# Changing an antibody's side chains against a plasmid stabilization protein

The target was the plasmid stabilization protein of an Acidobacteriota bacterium.

Target sequence: MTRIAVRFHPEAEAEYLEALRWYRERSPMTAVRFEAEFSRSVEKIQQAPERWPRYLGDSRRFLLHQFPFEIVYQSSASLVLVLAVAHGHRRPGYWRGRV

Starting antibody Fv, numbered sequentially along each chain: VH: QVQLQQSDAELVKPGASVKISCKASGYTFTRPWIHWVKQKPEQGLEWIGYIIIENGDTKYNEKFKGKATLTADKSSSTAYMQLNSLTSEDSAVYFCKMGFLDYWGQGTTLTVSS VL: DIVMTQSQKFMSTSLGNRVSVTCKASQNIEAVLAWFQQKPGQSPKTLIYSALFLASGVPDRFTGSGSGTDFTLTINNVQSEDLAEYFCQQSYSDPLTFGGGTKLEIK

In silico complex, binder last:
């Protein structure tokens, strides 16, 4: 029952942690809800990496429901690599150099 | 890169006060949160509270109200924790930590000895 | 206050084995939990954040699992450098609270 491993590109990890910090500074409760939805979203990706919409190049994206963020990732048989944790106002594909 | 440099170990007598510093550098965000944590070998880790260096806003664990006073100097990016009315129960290693990030100070050992 | 319980205070294992450190929260904290490693004489270091996510620079033999109230840190293929104390910490609700710690000894 082992899920596919998840790793973050270092810049994607930084984006996630920056978003958490940003919410925490403004509303600790909102930060908790963001972290919880993000974690559930990653679990959904792990369970079915090919279920979510294709995006630029070989990537796919998962849009969060309650927050203006998307998870951009690539997957293989053994790994989900999170390429970006992107706020909705970021330029599409700004993460392409991370592949 | 973010660094947190704490002041040196202290040896003090019961009843005294001590002020421990935590100098933050290398951060780019505008409102760094500095948390303080107490560690005793047999009692584990306890959260004392935080201070926001930018504006001096604080929050305390109720257990440490009256024992700890958190202050900051924005111009030097330094957070301070003063511990009052020291007893042997205050002997511990005290860490400062940058909010959610994995940046811990090196720890300051406080020994309260009669 | 949310009580974080690590029921095993000491664990002993051999190189190459698999070990699991458990942590139980007194109420639902969703996935708002971190695991820390602290080697003797050092500051704590984050291993896992958000219950599941491996921090940068941490070997992939460490994994986190669980949500709600029951959480597990698993170390596969234990190495000598894994001699440390392991703490869970919740940040779901103030005050932030830590588990009592689990000391891992390697024979």
């Amino acid at each position: 029952m082992t899920r596919i491993a998840v790793r973050f590109h270092p810049e994607a990890e930084a984006e996630y942690l920056e978003a958490l910090r940003w919410y925490r500074e403004r509303s600790p409760m909102t930060a908790v809800r963001f972290e919880a939805e993000f974690s559930r979203s990653v679990e959904k990706i792990q369970q079915a990496p090919e279920r979510w919409p294709r995006y630029l190049g070989d990537s796919r994206r998962f849009l969060l429901h309650q927050f203006p963020f998307e998870i951009v990732y690539q997957s293989s048989a053994s790994l989900v690599l999170v390429l970006a944790v992107a706020h909705g106002h970021r330029r599409p594909g700004y993460w392409r150099g991370r592949v | 890169q973010v660094q947190l440099q704490q002041s040196d170990a202290e040896l003090v007598k019961p009843g005294a006060s001590v002020k421990i510093s935590c100098k933050a550098s290398g951060y780019t965000f505008t409102r760094p949160w500095i948390h303080w944590v107490k560690q005793k070998p047999e009692q584990g880790l306890e959260w004392i509270g935080y201070i926001i260096i930018e504006n001096g806003d604080t929050k305390y664990n109720e257990k440490f109200k009256g024992k700890a006073t958190l202050t900051a100097d924005k111009s030097s990016s330094t957070a301070y924790m003063q511990l009052n009315s020291l007893t042997s129960e205050d002997s511990a290693v005290y860490f400062c930590k940058m909010g959610f990030l994995d940046y811990w100070g090196q720890g300051t050992t406080l020994t309260v000895s009669s | 206050d949310i009580v974080m319980t690590q029921s095993q205070k000491f664990m002993s294992t051999s190189l190459g084995n698999r070990v699991s450190v458990t942590c139980k929260a007194s109420q639902n904290i969703e996935a708002v939990l971190a695991w820390f490693q602290q080697k003797p004489g050092q500051s704590p270091k984050t291993l896992i954040y958000s219950a599941l996510f491996l921090a940068s620079g941490v070997p992939d033999r460490f994994t986190g699992s669980g949500s709600g109230t029951d959480f597990t840190l698993t170390i596969n293929n234990v190495q000598s450098e894994d001699l440390a104390e392991y703490f869970c910490q919740q940040s779901y609700s103030d005050p932030l609270t830590f588990g009592g710690g689990t000391k891992l000894e390697i024979k």

The structures came from modelling, and every effect on binding was predicted from them rather than measured.

## The light-chain face

We began by changing light tyrosine 49 to glutamate and light leucine 54 to isoleucine. Predicted binding was far weaker. Light Tyr49 had hydrogen-bonded to target Glu13 and rested against its Tyr16 and Leu17, while light Leu54 lay on target Arg7. A carboxylate facing target Glu13 was probably repelled, though the variant could not be placed reliably.

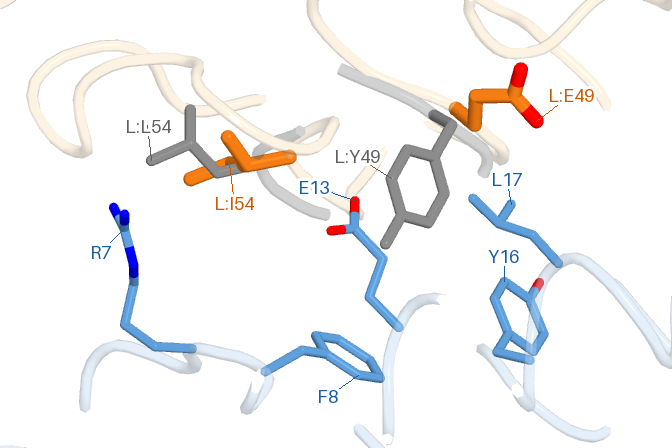
Light Glu49 and Ile54 overlaid on the parent pose (old side chains gray, new orange), with target Arg7, Glu13, Tyr16 and Leu17 in blue. Each close-up shows one of several predicted models, with close polar atoms joined by dashes; the discussion ignores those that don't recur across predictions.

Next came light alanine 31 to glutamine and light serine 91 to phenylalanine, a pair computed to be strongly unfavorable. Both small residues had only grazed the target. Perhaps a phenyl ring had no room near target Arg24, but no dependable structure emerged to show it.

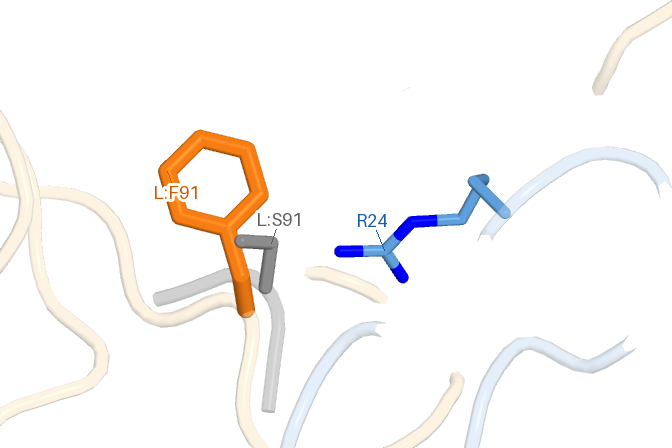
Light serine 91 to phenylalanine, overlaid near target Arg24.

Changing light leucine 54 to tyrosine and light serine 56 to valine gave a much poorer predicted binder. Light Ser56 had hydrogen-bonded to target Glu13 through both backbone and side chain. Valine lacked that hydroxyl, and tyrosine added bulk beside target Arg7, but the uncertain pose left the cause open.

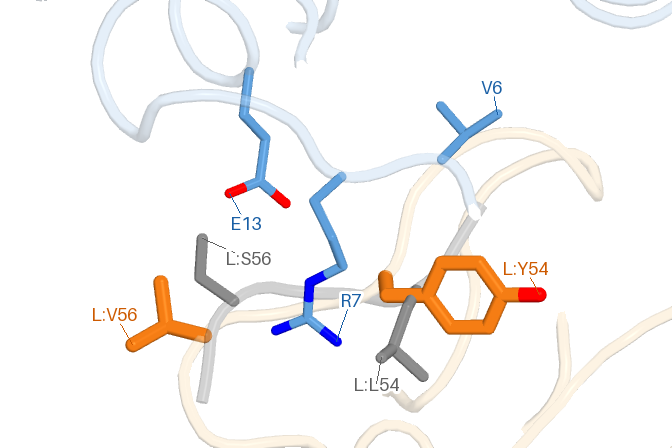
Light Tyr54 and Val56, overlaid near target Val6, Arg7 and Glu13.

Light leucine 54 to arginine, with light serine 91 to aspartate, also ranked far worse. The new contacts were unresolved. The arginine may have repelled target Arg7, and any attraction between the aspartate and target Arg24 did not rescue the pair.

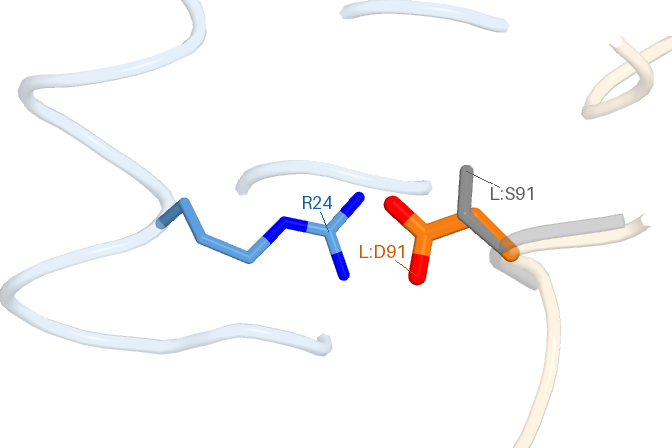
Light serine 91 to aspartate, superimposed beside target Arg24.

## Along the target's helices

The next step took heavy phenylalanine 100 to tyrosine and light valine 32 to histidine, and was predicted to weaken binding greatly. Heavy Phe100 had nestled among target Leu20, Arg21 and Arg24, and light Val32 against target Glu35. Both changes added polar groups that may have gone unpaired, although the binding geometry was uncertain.

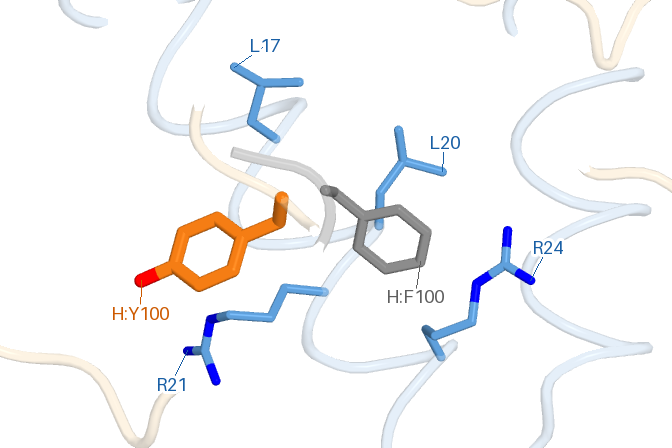
Heavy phenylalanine 100 to tyrosine, overlaid among target Leu17, Leu20, Arg21 and Arg24.

With light glutamate 30 to phenylalanine and light serine 50 to glutamine, predicted binding was again much weaker. Light Glu30 had formed a salt bridge with target Arg40, and light Ser50 hydrogen bonds with target Tyr16 and Glu35. No trustworthy pose resulted, but phenylalanine could not supply the charge, and glutamine was plausibly too long to reproduce serine's bonds.

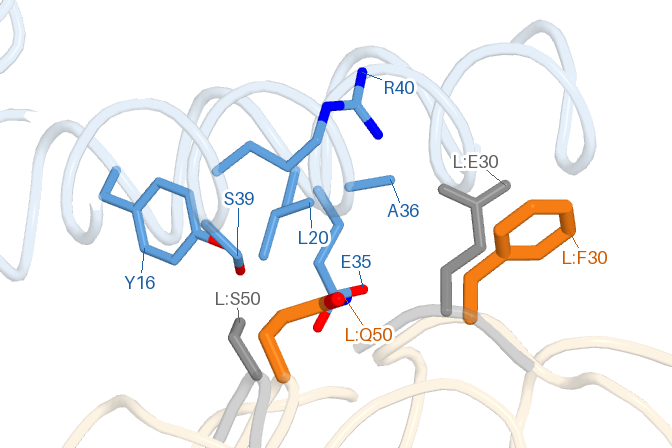
Light Phe30 and Gln50, overlaid near target Tyr16, Glu35, Ala36 and Arg40.

Heavy arginine 31 to glycine, together with light leucine 52 to tyrosine, ranked worse. The original residues had leaned on target Glu25 and Glu43, respectively. Removing a positive side chain beside a glutamate offered one explanation, though the new interface remained doubtful.

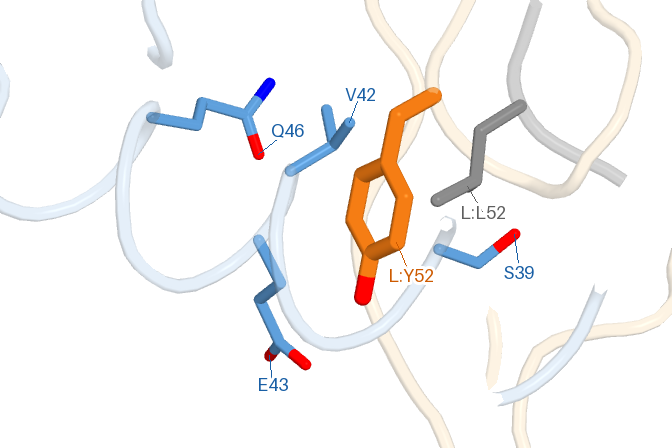
Light leucine 52 to tyrosine, with target Ser39, Val42, Glu43 and Gln46.

Then came light phenylalanine 53 to tryptophan and light tyrosine 92 to aspartate, computed to be highly unfavorable. Light Phe53 had occupied a largely hydrophobic patch formed by target Phe8, Tyr16, Phe38, Ser39 and Val42, while light Tyr92 covered target Val32. Without a reliable pose, both the larger ring and the charge beside a valine remained suspects.

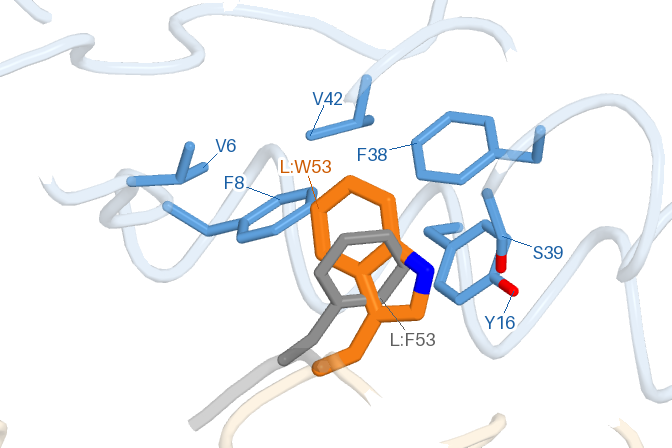
Light phenylalanine 53 to tryptophan, overlaid among target Phe8, Tyr16, Phe38 and Val42.

Light tyrosine 49 to lysine and light tyrosine 92 to tryptophan produced a far poorer predicted binder. You might have expected lysine to pair with target Glu13, but no convincing arrangement appeared. Both charges had now fared badly at light position 49, suggesting that the ring's packing mattered, although neither was tested alone.

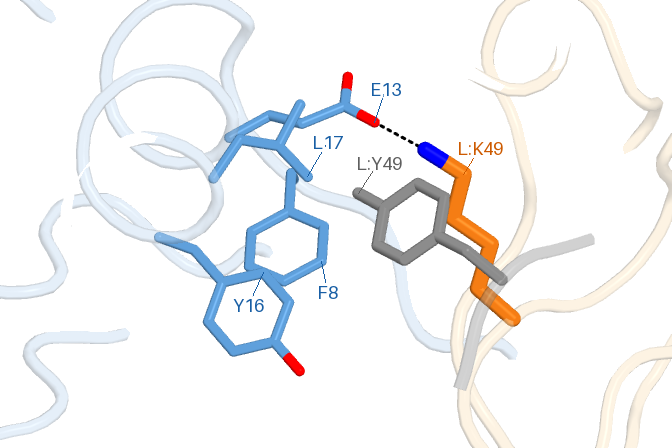
Light tyrosine 49 to lysine, with target Phe8, Glu13, Tyr16 and Leu17.

## The light-chain loops

The following step changed light alanine 31 to tyrosine and light serine 56 to tryptophan. Predicted binding was far stronger. Where alanine had merely brushed target Glu35 and Ser39, light Tyr31 lay along target Ala36, Ser39, Arg40 and Glu43, and hydrogen-bonded to that last glutamate. Light Trp56 gave up serine's side-chain bond to target Glu13 and settled against target Pro10.

Broad rings suited these surfaces, with proline offering a nonpolar face and glutamate a partner for tyrosine's hydroxyl. The added coverage probably explained the gain, but we could not divide the credit. Both changes entered the parent sequence.

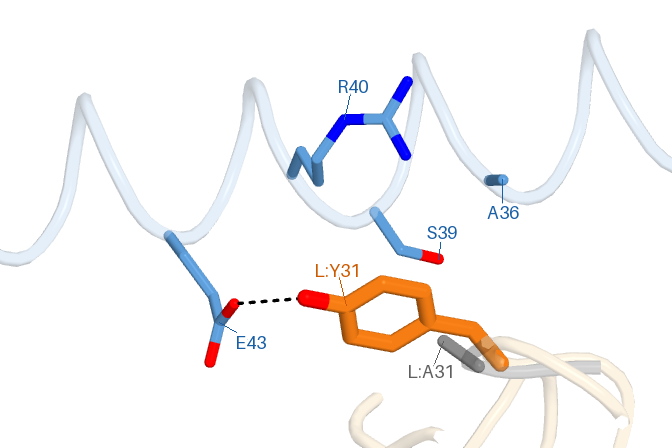
Light alanine 31 to tyrosine, with target Ala36, Ser39, Arg40 and Glu43.

On that background, light leucine 52 to serine and light serine 91 to asparagine were predicted to strengthen binding. Light Ser52 lost leucine's contact with target Glu43, and light Asn91 only skimmed target Arg24 and Val32, so the contacts did not explain the gain. Both changes were carried forward.

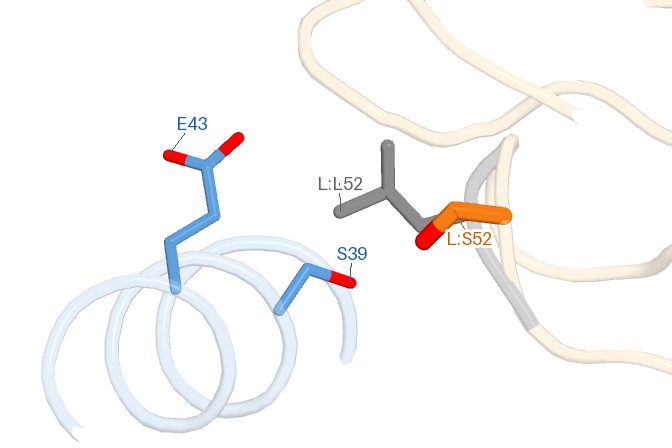
Light leucine 52 to serine, with target Ser39 and Glu43.

Heavy aspartate 57 to asparagine, with light valine 32 to alanine, ranked better and gave the new parent sequence. Heavy position 57 made no lasting target contact in either form, and light Ala32 touched target Glu35 more lightly than valine had. Elsewhere, light Glu30 shifted from target Ala36 to target Val32, light Tyr31 renewed its contact with target Ala36, and light Val58 gained a backbone hydrogen bond to target Arg7. The smaller side chain may have let the chain settle differently, though removing the heavy-chain charge could also have contributed.

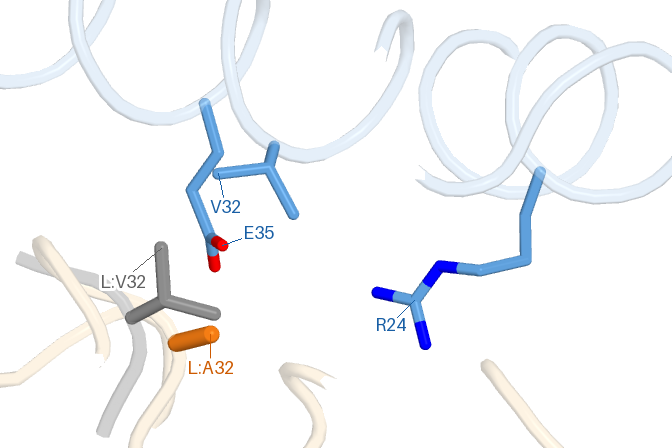
Light valine 32 to alanine, with target Arg24, Val32 and Glu35.

Changing light tryptophan 56 to glutamine and light asparagine 91 to aspartate was computed to be very unfavorable. In the parent sequence, light Trp56 covered target Pro10 and made a backbone hydrogen bond to target Glu13, while light Asn91 now made one to target Arg24. The variant's placement was unreliable. Losing the ring was a plausible cost, but so was the aspartate, which had accompanied a large drop before.

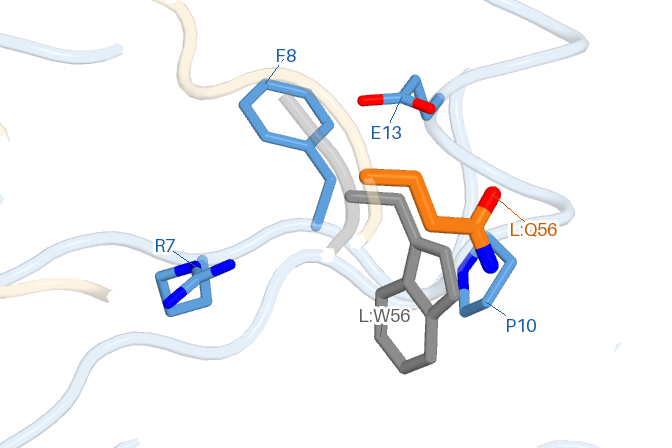
Light tryptophan 56 to glutamine, overlaid near target Arg7, Phe8, Pro10 and Glu13.

## Aromatic contacts across both chains

Heavy arginine 31 to tyrosine and light tyrosine 92 to methionine made a poorer predicted binder. Heavy Tyr31 scarcely reached target Glu25, where arginine had packed. Light Met92 kept target Val32 but lost target Met29. Heavy Trp33 picked up target Arg21, apparently too little compensation.

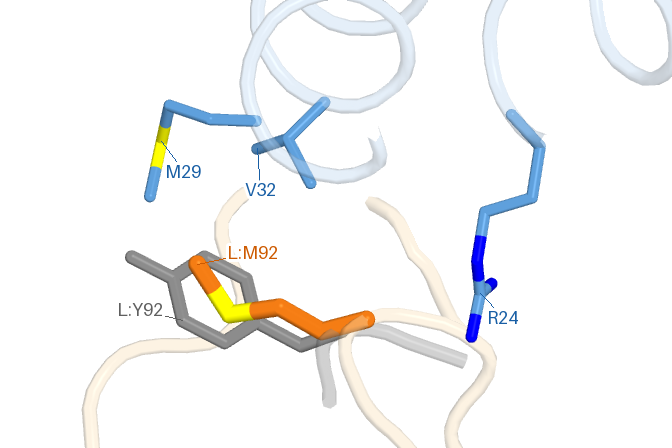
Light tyrosine 92 to methionine, with target Arg24, Met29 and Val32.

Heavy phenylalanine 29 to tryptophan, alongside light leucine 54 to phenylalanine, was predicted to weaken binding. The larger residues kept the same partners, target Arg21 and Arg7, and light Glu30 regained target Ala36. Nothing in those contacts accounted for the decline.

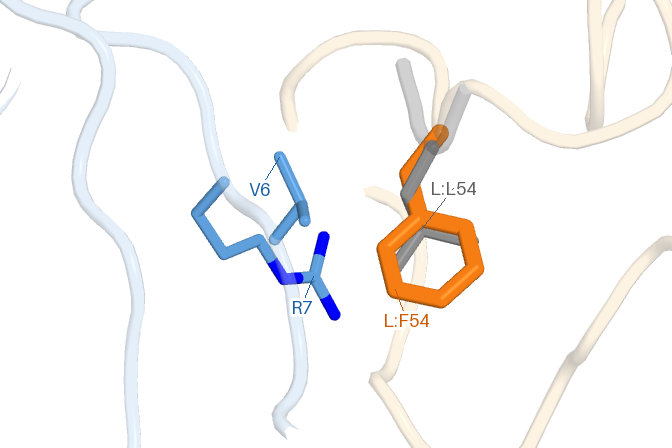
Light leucine 54 to phenylalanine, with target Val6 and Arg7.

With light phenylalanine 53 to leucine and light tyrosine 92 to methionine, the design ranked worse. Leucine retained the hydrophobic patch but lost target Ser39, and methionine again missed target Met29. A salt bridge between light Asp60 and target Arg7 also disappeared. The aromatic residues seemed to cover these surfaces more fully.

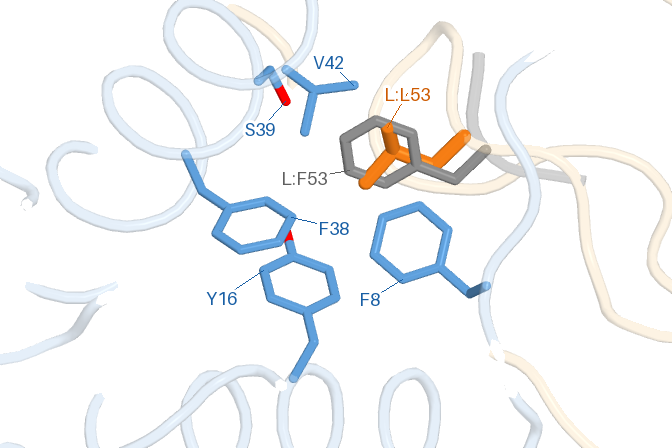
Light phenylalanine 53 to leucine, with target Phe8, Tyr16, Phe38, Ser39 and Val42.

Heavy phenylalanine 100 to glutamine and light phenylalanine 53 to tryptophan left predicted binding much weaker. Glutamine replaced firm packing against target Arg21 and Arg24 with glancing contacts, while tryptophan exchanged target Ser39 for target Val6. Among the other shifts, heavy Leu101 lost target Leu17, and light Tyr49 lost its hydrogen bond to target Glu13, suggesting a disturbance across both chains.

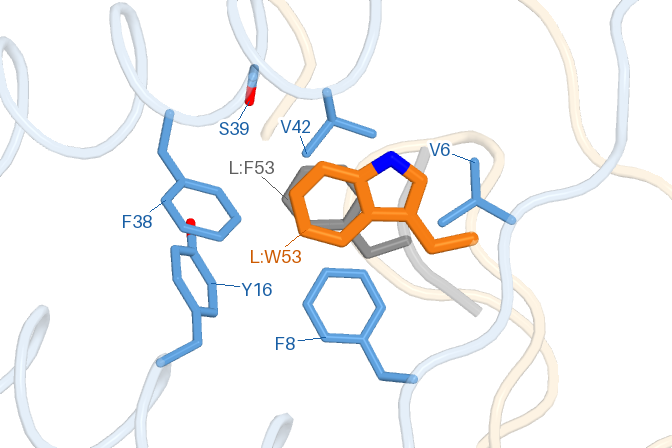
Light phenylalanine 53 to tryptophan, with target Val6, Phe8, Tyr16, Phe38 and Val42.

## The whole interface

The best design, a far better predicted binder than the start, carried light Tyr31, Ala32, Ser52, Trp56 and Asn91, plus heavy Asn57.

Its sequence was: VH: QVQLQQSDAELVKPGASVKISCKASGYTFTRPWIHWVKQKPEQGLEWIGYIIIENGNTKYNEKFKGKATLTADKSSSTAYMQLNSLTSEDSAVYFCKMGFLDYWGQGTTLTVSS VL: DIVMTQSQKFMSTSLGNRVSVTCKASQNIEYALAWFQQKPGQSPKTLIYSASFLAWGVPDRFTGSGSGTDFTLTINNVQSEDLAEYFCQQNYSDPLTFGGGTKLEIK

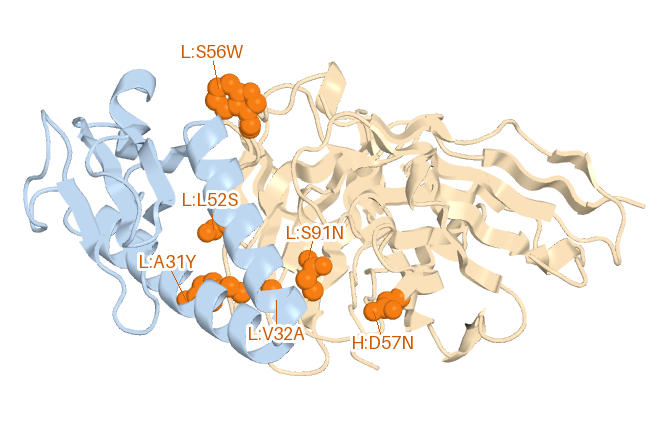
The final complex, with the target pale blue, the antibody pale orange and the changed side chains as orange spheres.

So what did this target want? The predictions favored an aromatic light-chain surface: Phe53 in the hydrophobic patch, Tyr49 at target Glu13, and Tyr92 over target Met29 and Val32. The largest gain came when light Tyr31 and Trp56 together extended that surface onto target Glu43 and Pro10. On the heavy side, the favored design kept Phe100 against target Arg21 and Arg24, and Arg31 and Trp33 against target Glu25.

Between the rings, the predictions favored compact, neutral residues: light Ala32, Ser50, Ser52 and Asn91. They disfavored variants with a charge at light position 49, aspartate at light position 91, or a replacement for light Phe53, light Leu54 or heavy Phe100. Because every step made two changes, each preference for a single residue remained an inference.